Biochemist: The target is mannan-binding lectin from Microcystis. What sort of site does it offer our 84-residue minibinder?

Structural biologist: Mostly strands and loops, with a few helical residues, mixing acidic, polar and hydrophobic side chains. The structures and binding effects I describe are all computed, and would take experiments to confirm.

Biochemist: The target sequence is: MPNFSHTCSSINYDPDSTILSAECQARDGEWLPTELRLSDHIGNIDGELQFGDQNFQETCQDCHLEFGDGEQSVWLVCTCQTMDGEWKSTQILLDSQIDNNDSQLEIG

The starting binder is: DMTEKEFLRLMDEADADTVSQDQLDAMFDFLKRNGLEDLVNNPAARAQIKNARANVKRFGKEGKRLFQIILRKLWELIQKKRAA

Co-folded model of the target and the binder:
Amino acid sequence: MPNFSHTCSSINYDPDSTILSAECQARDGEWLPTELRLSDHIGNIDGELQFGDQNFQETCQDCHLEFGDGEQSVWLVCTCQTMDGEWKSTQILLDSQIDNNDSQLEIG
Amino acid sequence: DMTEKEFLRLMDEADADTVSQDQLDAMFDFLKRNGLEDLVNNPAARAQIKNARANVKRFGKEGKRLFQIILRKLWELIQKKRAA
Repeated sequence: MPNFSHTCSSINYDPDSTILSAECQARDGEWLPTELRLSDHIGNIDGELQFGDQNFQETCQDCHLEFGDGEQSVWLVCTCQTMDGEWKSTQILLDSQIDNNDSQLEIG
Repeated sequence: DMTEKEFLRLMDEADADTVSQDQLDAMFDFLKRNGLEDLVNNPAARAQIKNARANVKRFGKEGKRLFQIILRKLWELIQKKRAA
């Protein structure tokens, strides 16, 4: 399981650009800034955030990060529309598929 | 044009490794002929469908899997409306 939050700090999300940003540790130990645009990799299906999709921001609102266990897990939390047009709270664990590869955030 | 029998067969049997983009498009076209336009009439559903269709080209097998999930959900909603 990718666990980028364990080797990254200053983890932040900008809802206007959908960019996840952080400072992540490279193999040599240096901490370097890195970014990943979540809308390229996450979408909304019937009110549920999903990796392997895109453009979740088109049908979700109030998106923000939540941190568990002292920042050991990072969640994207949004209110997203179902196929029926209802609004539903949903969340997705970013650590489940986002990796730090030598200071670069990537889908793992 | 895809029949209901063929649509149900693909819904039950096809997986992302074996279903073609043409078959998925035909399944979607079947839904359009069989109540989709009357059922799903909001911009959010249309956006989700548009993105799911694009995913087949962009993400290969994973995109097909997600589009199948969308097709199954749309069929469920059509059946729910018919039962009401």

Take substitutions M11R and F28Y, in binder helices 1 and 2, where neither original residue steadily touches the target. Does this variant bind more tightly than the start?

Structural biologist: Yes, it is predicted to, and it becomes the reference, the design we build on. Neither new residue makes steady contact, and binder Arg58 stops packing against target Asp40, so the contacts don't explain the gain.

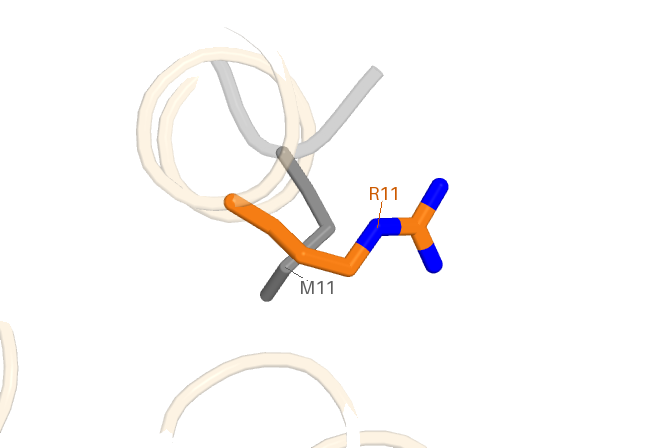
M11R, with the old binder overlaid on the new pose, the old side chain gray and the new orange; target residues, otherwise blue, are too distant to appear. Throughout, dashed lines are the polar contacts of just the one model drawn; the discussion ignores those that don't recur across predictions.

Biochemist: Consider L39A, N51R, L66P and I70Y. Binder Leu39 touches target Met83, Asn51 target Gln54, Asn55 and Glu58, Leu66 target Ile45, Gln50 and Gly52, and Ile70 target Ile45 and Met83. Do they raise, lower or preserve binding?

Structural biologist: They lower predicted binding sharply, leaving no reliable pose. Proline may disrupt helix 5, but any of the four could contribute.

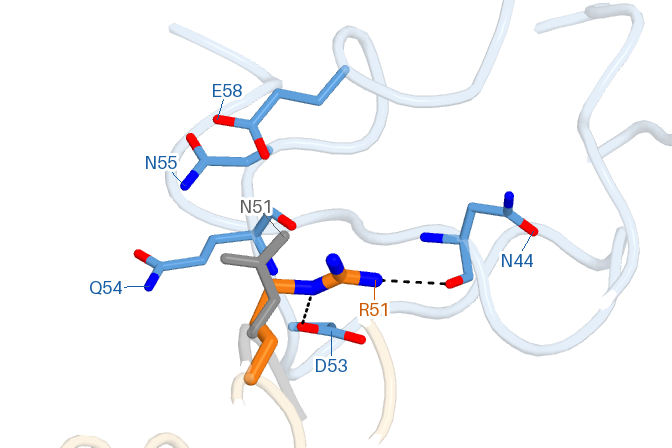
N51R beside target Asn44, Asp53, Gln54, Asn55 and Glu58.

Biochemist: I need a binder at least as good as the reference. Does E62I, replacing a helix 5 glutamate without steady target contact, clear that bar?

Structural biologist: No, it is predicted to fall short. Binder Ile62 rests against target Gly52, while binder Ala44 loses target Thr59. The new contact may come at the cost of fit elsewhere.

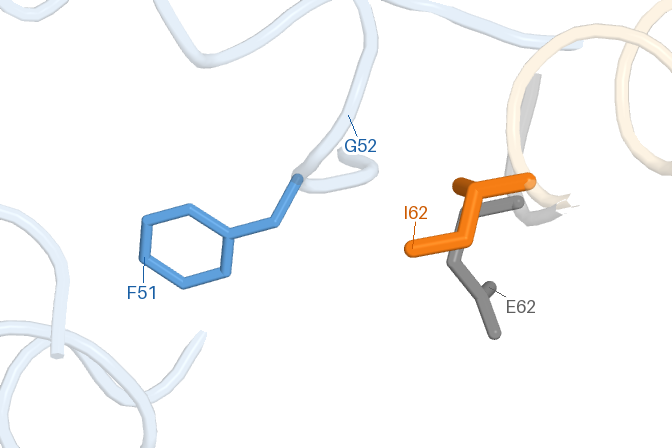
E62I beside target Phe51 and Gly52.

Biochemist: Now N42L, A45W, N51R and I70F. Binder Asn42 grazes target Gln81 and Gly85, Ala45 grazes target Met83, Asn51 hydrogen-bonds to target Asn55 and Glu58, and Ile70 meets target Ile45 and Met83. Is binding tighter?

Structural biologist: No, it is modelled as far weaker. Binder Arg51 bonds to target Asn44's backbone and pairs with target Asp53, but Leu42 and Trp45 of the binder find no steady partner, and its Phe70 keeps only target Met83. Binder Ala44 also loses its packing, so the added bulk may unseat helix 4.

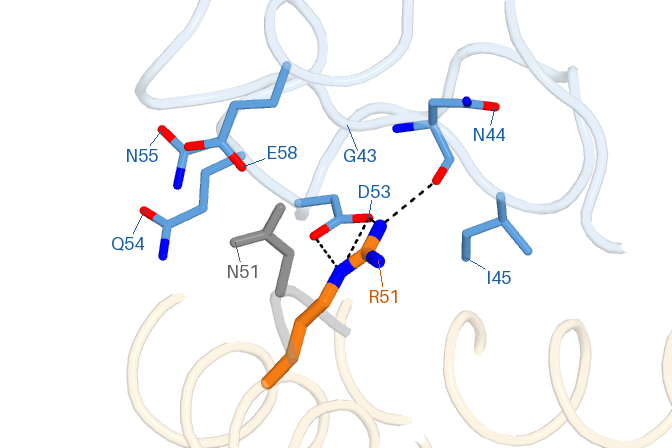
N51R among target Gly43, Asn44, Ile45, Asp53, Gln54, Asn55 and Glu58.

Biochemist: Consider F59K with L66Q. Binder Phe59 lies against target Gly52 and Asp53, and Leu66 against target Ile45, Gln50 and Gly52. What happens to binding?

Structural biologist: It drops in the prediction. Binder Lys59 only brushes target Gly52, while Gln66 keeps target Ile45 and bonds to target Phe51's backbone. That bond probably can't repay the lost hydrophobic cover, and binder Arg58 also lets go of target Asp40.

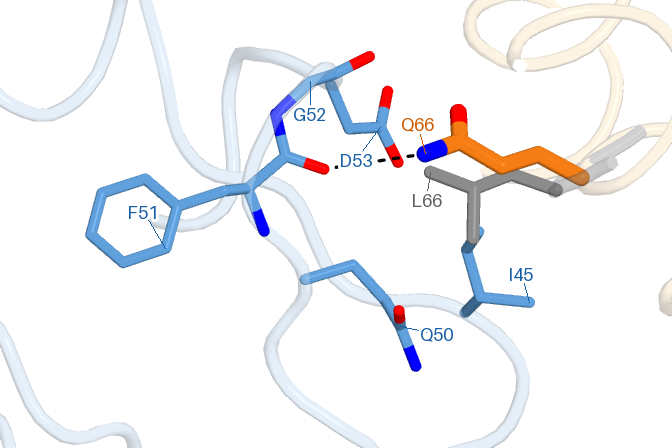
L66Q near target Ile45, Gln50, Phe51, Gly52 and Asp53.

Biochemist: I70Y alone replaces the helix 5 isoleucine lying on target Ile45 and Met83. Does it at least match the reference?

Structural biologist: No, it is predicted to fall far short, with no dependable pose. A rigid ring carrying a hydroxyl probably fits poorly against those two hydrophobic side chains.

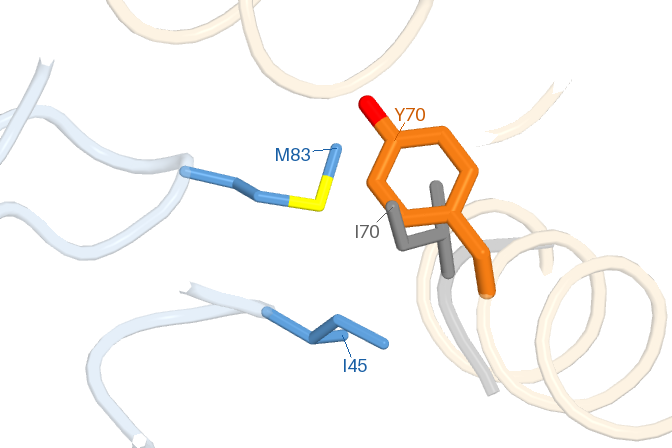
I70Y beside target Ile45 and Met83.

Biochemist: Take L39Y, N51L, R58S and L66Y. Binder Leu39 meets target Met83, Asn51 bonds to target Asn55 and Glu58, Arg58 bonds to target Asp40's backbone, and Leu66 covers target Ile45, Gln50 and Gly52. Does this variant bind more tightly?

Structural biologist: No, computed binding is far weaker, and the binder can't be placed with confidence. Removing two hydrogen-bonding side chains while enlarging two packing ones plausibly does the damage, though their effects can't be separated.

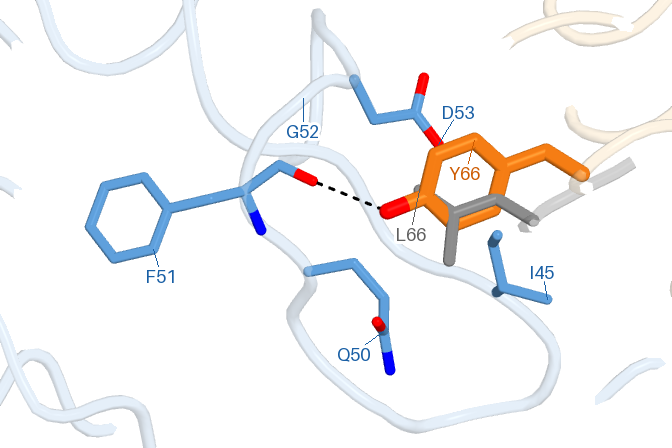
L66Y near target Ile45, Gln50, Phe51, Gly52 and Asp53.

Biochemist: Consider A44N, A45L, N51H and A54Y, all in helix 4. Binder Ala44 sits on target Thr59 and Gln81, Ala45 grazes target Met83, Asn51 bonds to target Asn55 and Glu58, and Ala54 grazes target Gln54. Does binding rise, fall or hold?

Structural biologist: It falls steeply in the model. The pose shifts, and the new side chains make glancing contact at most. Binder Gln48 finds other partners but gives up target Met83 and the backbones of target Asp46 and Gln81, which suggests its original seating matters.

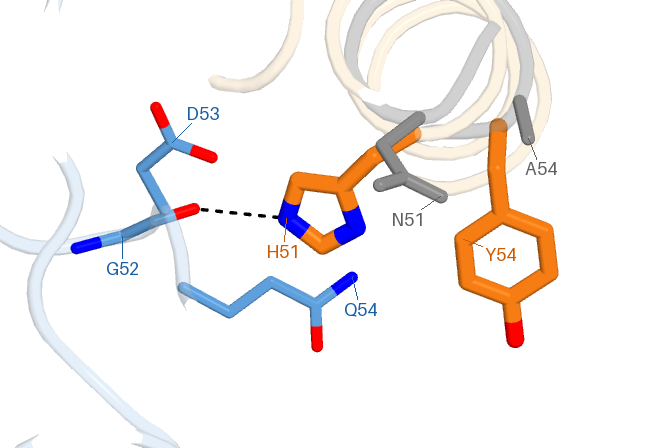
N51H and A54Y near target Gly52, Asp53 and Gln54, with the old binder overlaid on the new pose.

Biochemist: R58Y replaces the helix 4 arginine bonded to target Asp40's backbone. Is it as good as the reference?

Structural biologist: No, it is expected to bind less well. Binder Tyr58 has no steady contact, Ala44 loses target Thr59, and Leu74 loses target Met83. Tyrosine presumably can't reproduce arginine's flexible reach to that backbone.

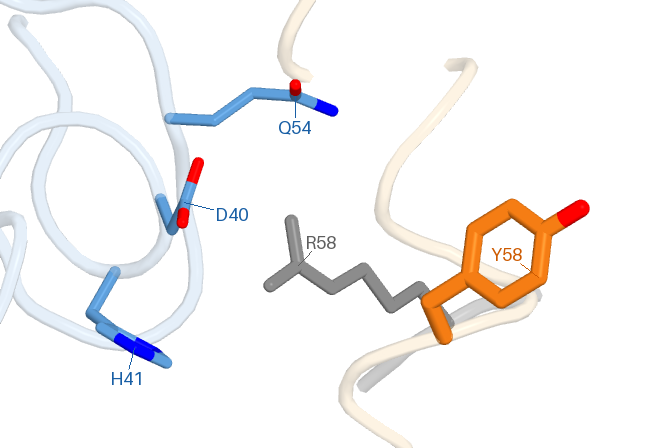
R58Y with target Asp40, His41 and Gln54.

Biochemist: What about A45I with N55Y? Binder Ala45 skims target Met83, and the binder's Asn55 packs against and hydrogen-bonds to target Asp53 and Gln54. Is binding tighter?

Structural biologist: No, it is predicted to weaken. Binder Ile45 now packs against target Met83, and Tyr55 against target Gly52, Asp53 and Gln54. But position 55 loses its hydrogen bonds, as does binder Arg58 with target Asp40. This polar loop seems to reward bonding over extra bulk.

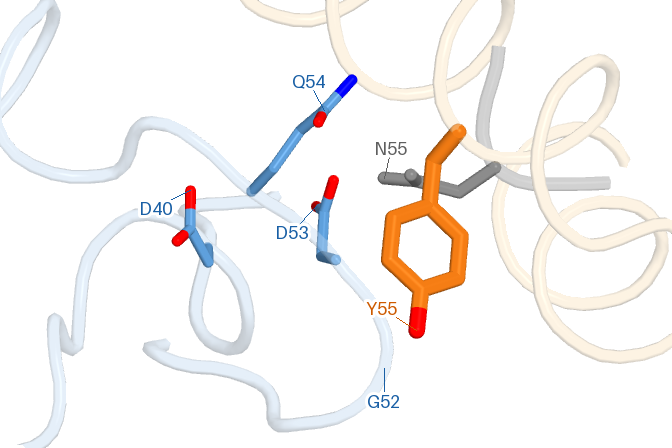
N55Y with target Asp40, Gly52, Asp53 and Gln54.

Biochemist: Consider A14P, at a binder loop alanine with no steady target contact. Does it raise, lower or preserve binding?

Structural biologist: It raises predicted binding, and joins M11R and F28Y in the reference. The proline has no steady contact either, though binder Asn42 gains a hydrogen bond to target Gln81. Proline may stiffen its loop, but any link to the interface is indirect.

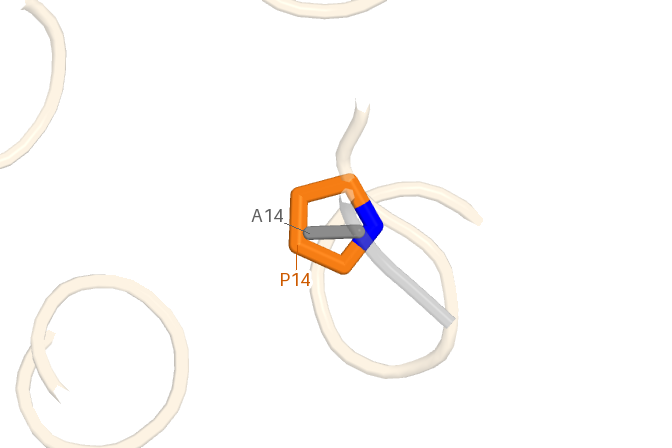
A14P, with the old binder overlaid on the new pose and no target residue near enough to draw.

Biochemist: Take D1K, V19P, A44L and R53H. Of the original residues, only binder Ala44 has steady partners, target Thr59 and Gln81. Does this variant measure up to the new reference?

Structural biologist: Yes, it is predicted to surpass it, and all four substitutions carry forward. Binder Leu44 keeps both partners and reaches target Trp87, while the other three still lack steady contact. Binder Gln48 gains target Thr59 and Leu77 gains target Asp84, though Leu74 loses target Met83. Leucine's longer hydrophobic reach is a plausible cause, but it isn't isolated here.

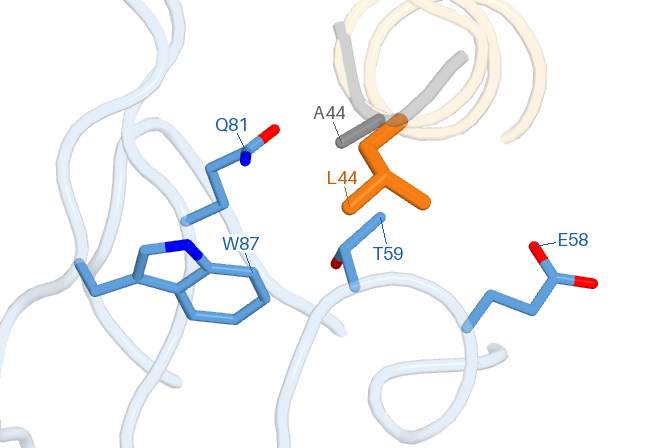
A44L with target Glu58, Thr59, Gln81 and Trp87.

Biochemist: I70F puts phenylalanine where the binder's isoleucine meets target Ile45 and Met83. Does it bind more tightly than this reference?

Structural biologist: No, modelled binding is far weaker. The ring keeps both partners, but along binder helix 5, Ile69 loses target Ile45, Lys73 loses target Met83 and Leu77 loses target Asp84. Taken with tyrosine, this suggests aromatic bulk is a problem even without a hydroxyl.

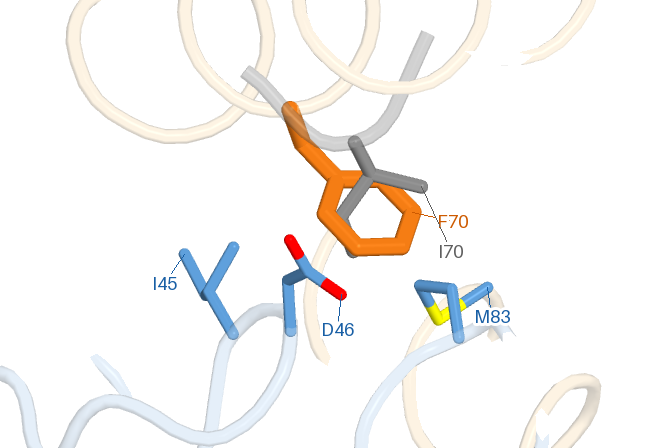
I70F beside target Ile45, Asp46 and Met83.

Biochemist: Consider L44A, Q48L, N55T and K73Q. Binder Leu44 touches target Thr59, Gln81 and Trp87, and Gln48 bonds to the backbones of target Asp46 and Gln81. Binder Asn55 bonds to target Asp53 and Gln54, and Lys73 forms a salt bridge with target Asp46. Which way does binding go?

Structural biologist: Far down, by prediction, and no trustworthy pose emerges. Leucine's side chain can't hydrogen-bond and glutamine lacks lysine's charge, so several anchors probably vanish together.

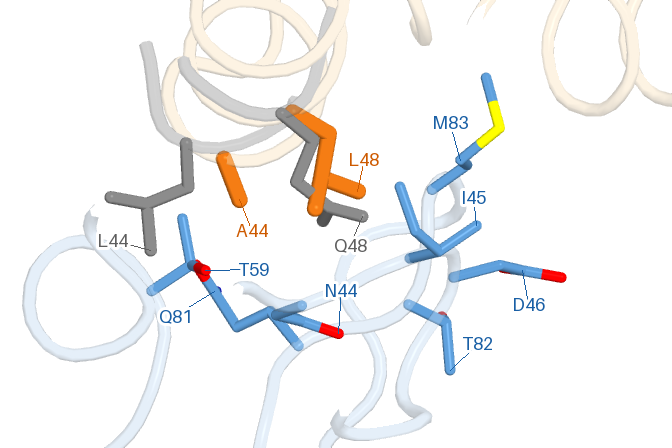
Q48L and L44A among target Asn44, Ile45, Asp46, Thr59, Gln81, Thr82 and Met83.

Biochemist: L39F alone changes the helix 3 leucine resting on target Met83. Does it hold its own against the reference?

Structural biologist: No, it is computed to fall far short. Binder Phe39 still meets target Met83, but binder Ile70 no longer does. Binder Ile69 also loses target Ile45, and Asn42 its bond to target Gln81. The ring likely crowds the cluster around the methionine.

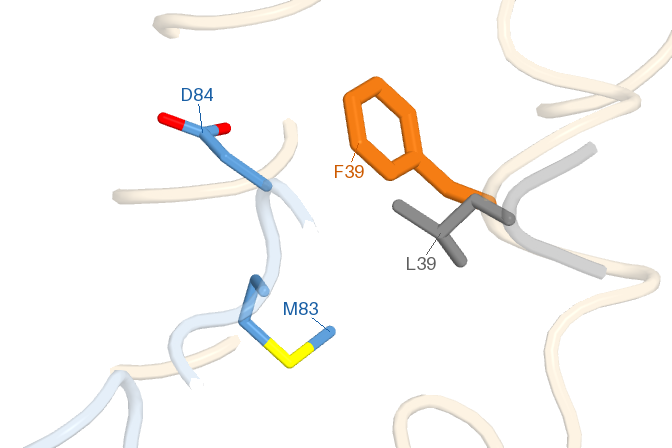
L39F beside target Met83 and Asp84.

Biochemist: Now L39F with R58K, I70L and L77I. Binder Leu39, Ile70 and Leu77 all touch target Met83, and Arg58 bonds to target Asp40 and Gln54. Is binding tighter than the reference's?

Structural biologist: No, it is predicted to be far weaker, without a credible pose. L39F is damaging alone, so this says little about the three conservative substitutions.

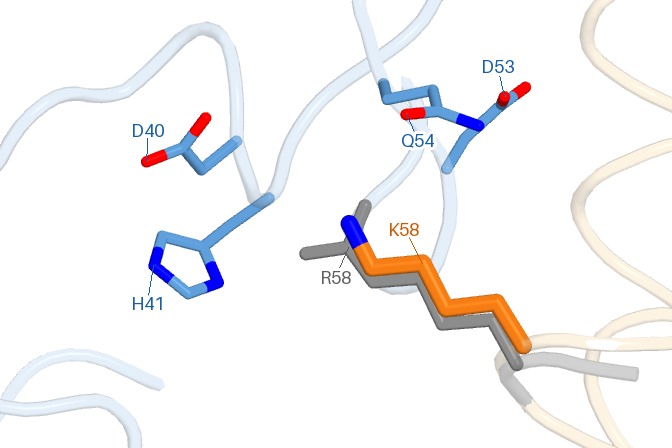
R58K with target Asp40, His41, Asp53 and Gln54.

Biochemist: Consider E62I on the present reference, where binder Glu62 again lacks steady contact. Does it raise, lower or preserve binding?

Structural biologist: It roughly preserves predicted binding, and the reference stays. Binder Ile62 only brushes target Phe51 and Gly52. Its earlier cost apparently depends on the surrounding design, but it helps in neither setting.

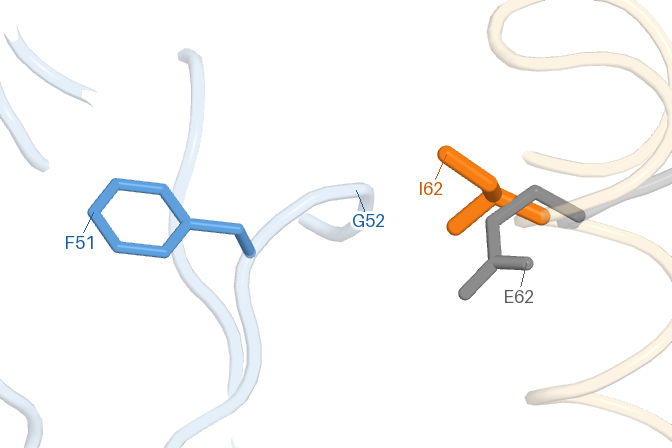
E62I near target Phe51 and Gly52.

Biochemist: Take L39F, N51R, I69R and K73R. Binder Leu39 touches target Met83, Asn51 bonds to target Asn55 and Glu58, Ile69 touches target Ile45, and Lys73 pairs with target Asp46. Is this variant at least the reference's equal?

Structural biologist: No, the prediction puts it far below. Salt bridges form from binder Arg51 to target Asp53, Arg69 to target Glu48, and Arg73 to target Asp46 and Asp84. Yet binder Leu44 loses target Trp87, Gln48 loses target Thr59, and Asn42 loses its bond to target Gln81. Charge pairing seems unable to offset a disturbed fit, for which L39F may be enough.

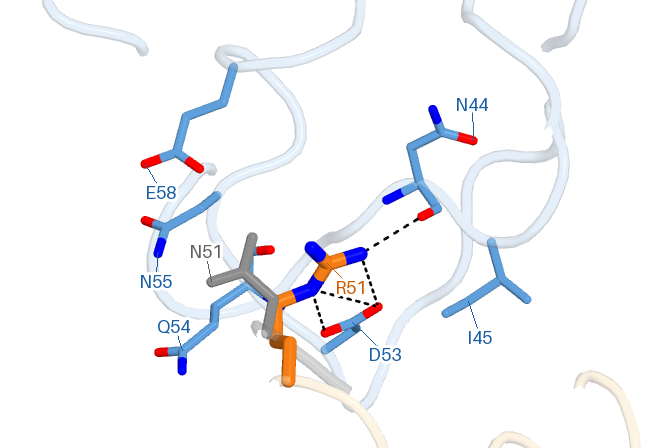
N51R among target Asn44, Ile45, Asp53, Gln54, Asn55 and Glu58.

Biochemist: Which design is best overall?

Structural biologist: The one carrying D1K, M11R, A14P, V19P, F28Y, A44L and R53H. It is predicted to bind far better than the start, with a confidently modelled interface. Its sequence is: KMTEKEFLRLRDEPDADTPSQDQLDAMYDFLKRNGLEDLVNNPLARAQIKNAHANVKRFGKEGKRLFQIILRKLWELIQKKRAA

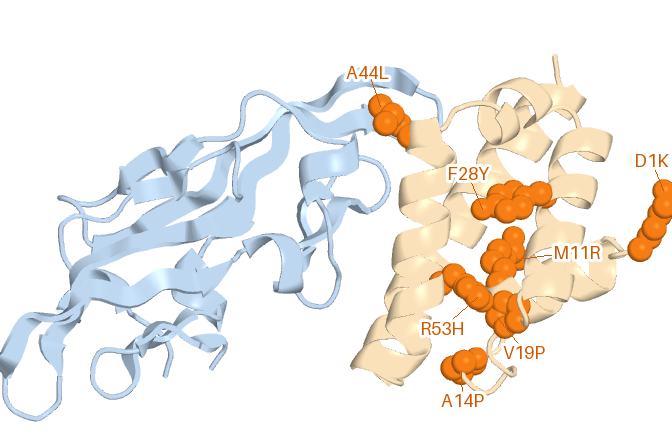
The final complex, with the target pale blue, the binder pale orange and side chains that differ from the start as orange spheres.

Biochemist: So what does this target want from a binder?

Structural biologist: The predictions favor aliphatic packing around target Met83 and Ile45, supplied by binder Leu39, Ile49, Leu66, Ile69, Ile70 and Leu77. The favored design also extends binder Leu44 to target Trp87 and lays Phe59 over target Gly52 and Asp53.

Around that patch, they favor keeping the polar anchors. Binder Gln48 bonds to the target backbone, Asn51, Asn55 and Arg58 of the binder engage the region around target Gln54, and binder Lys73 pairs with target Asp46. Changes away from the interface, such as a loop proline, can also help.

They disfavor aromatic rings at binder positions 39 and 70 most clearly, and also tyrosine at 58 and combinations that strip out the polar anchors. Extra contacts, even salt bridges to this acidic surface, bring no predicted gain in variants that disturb the central fit.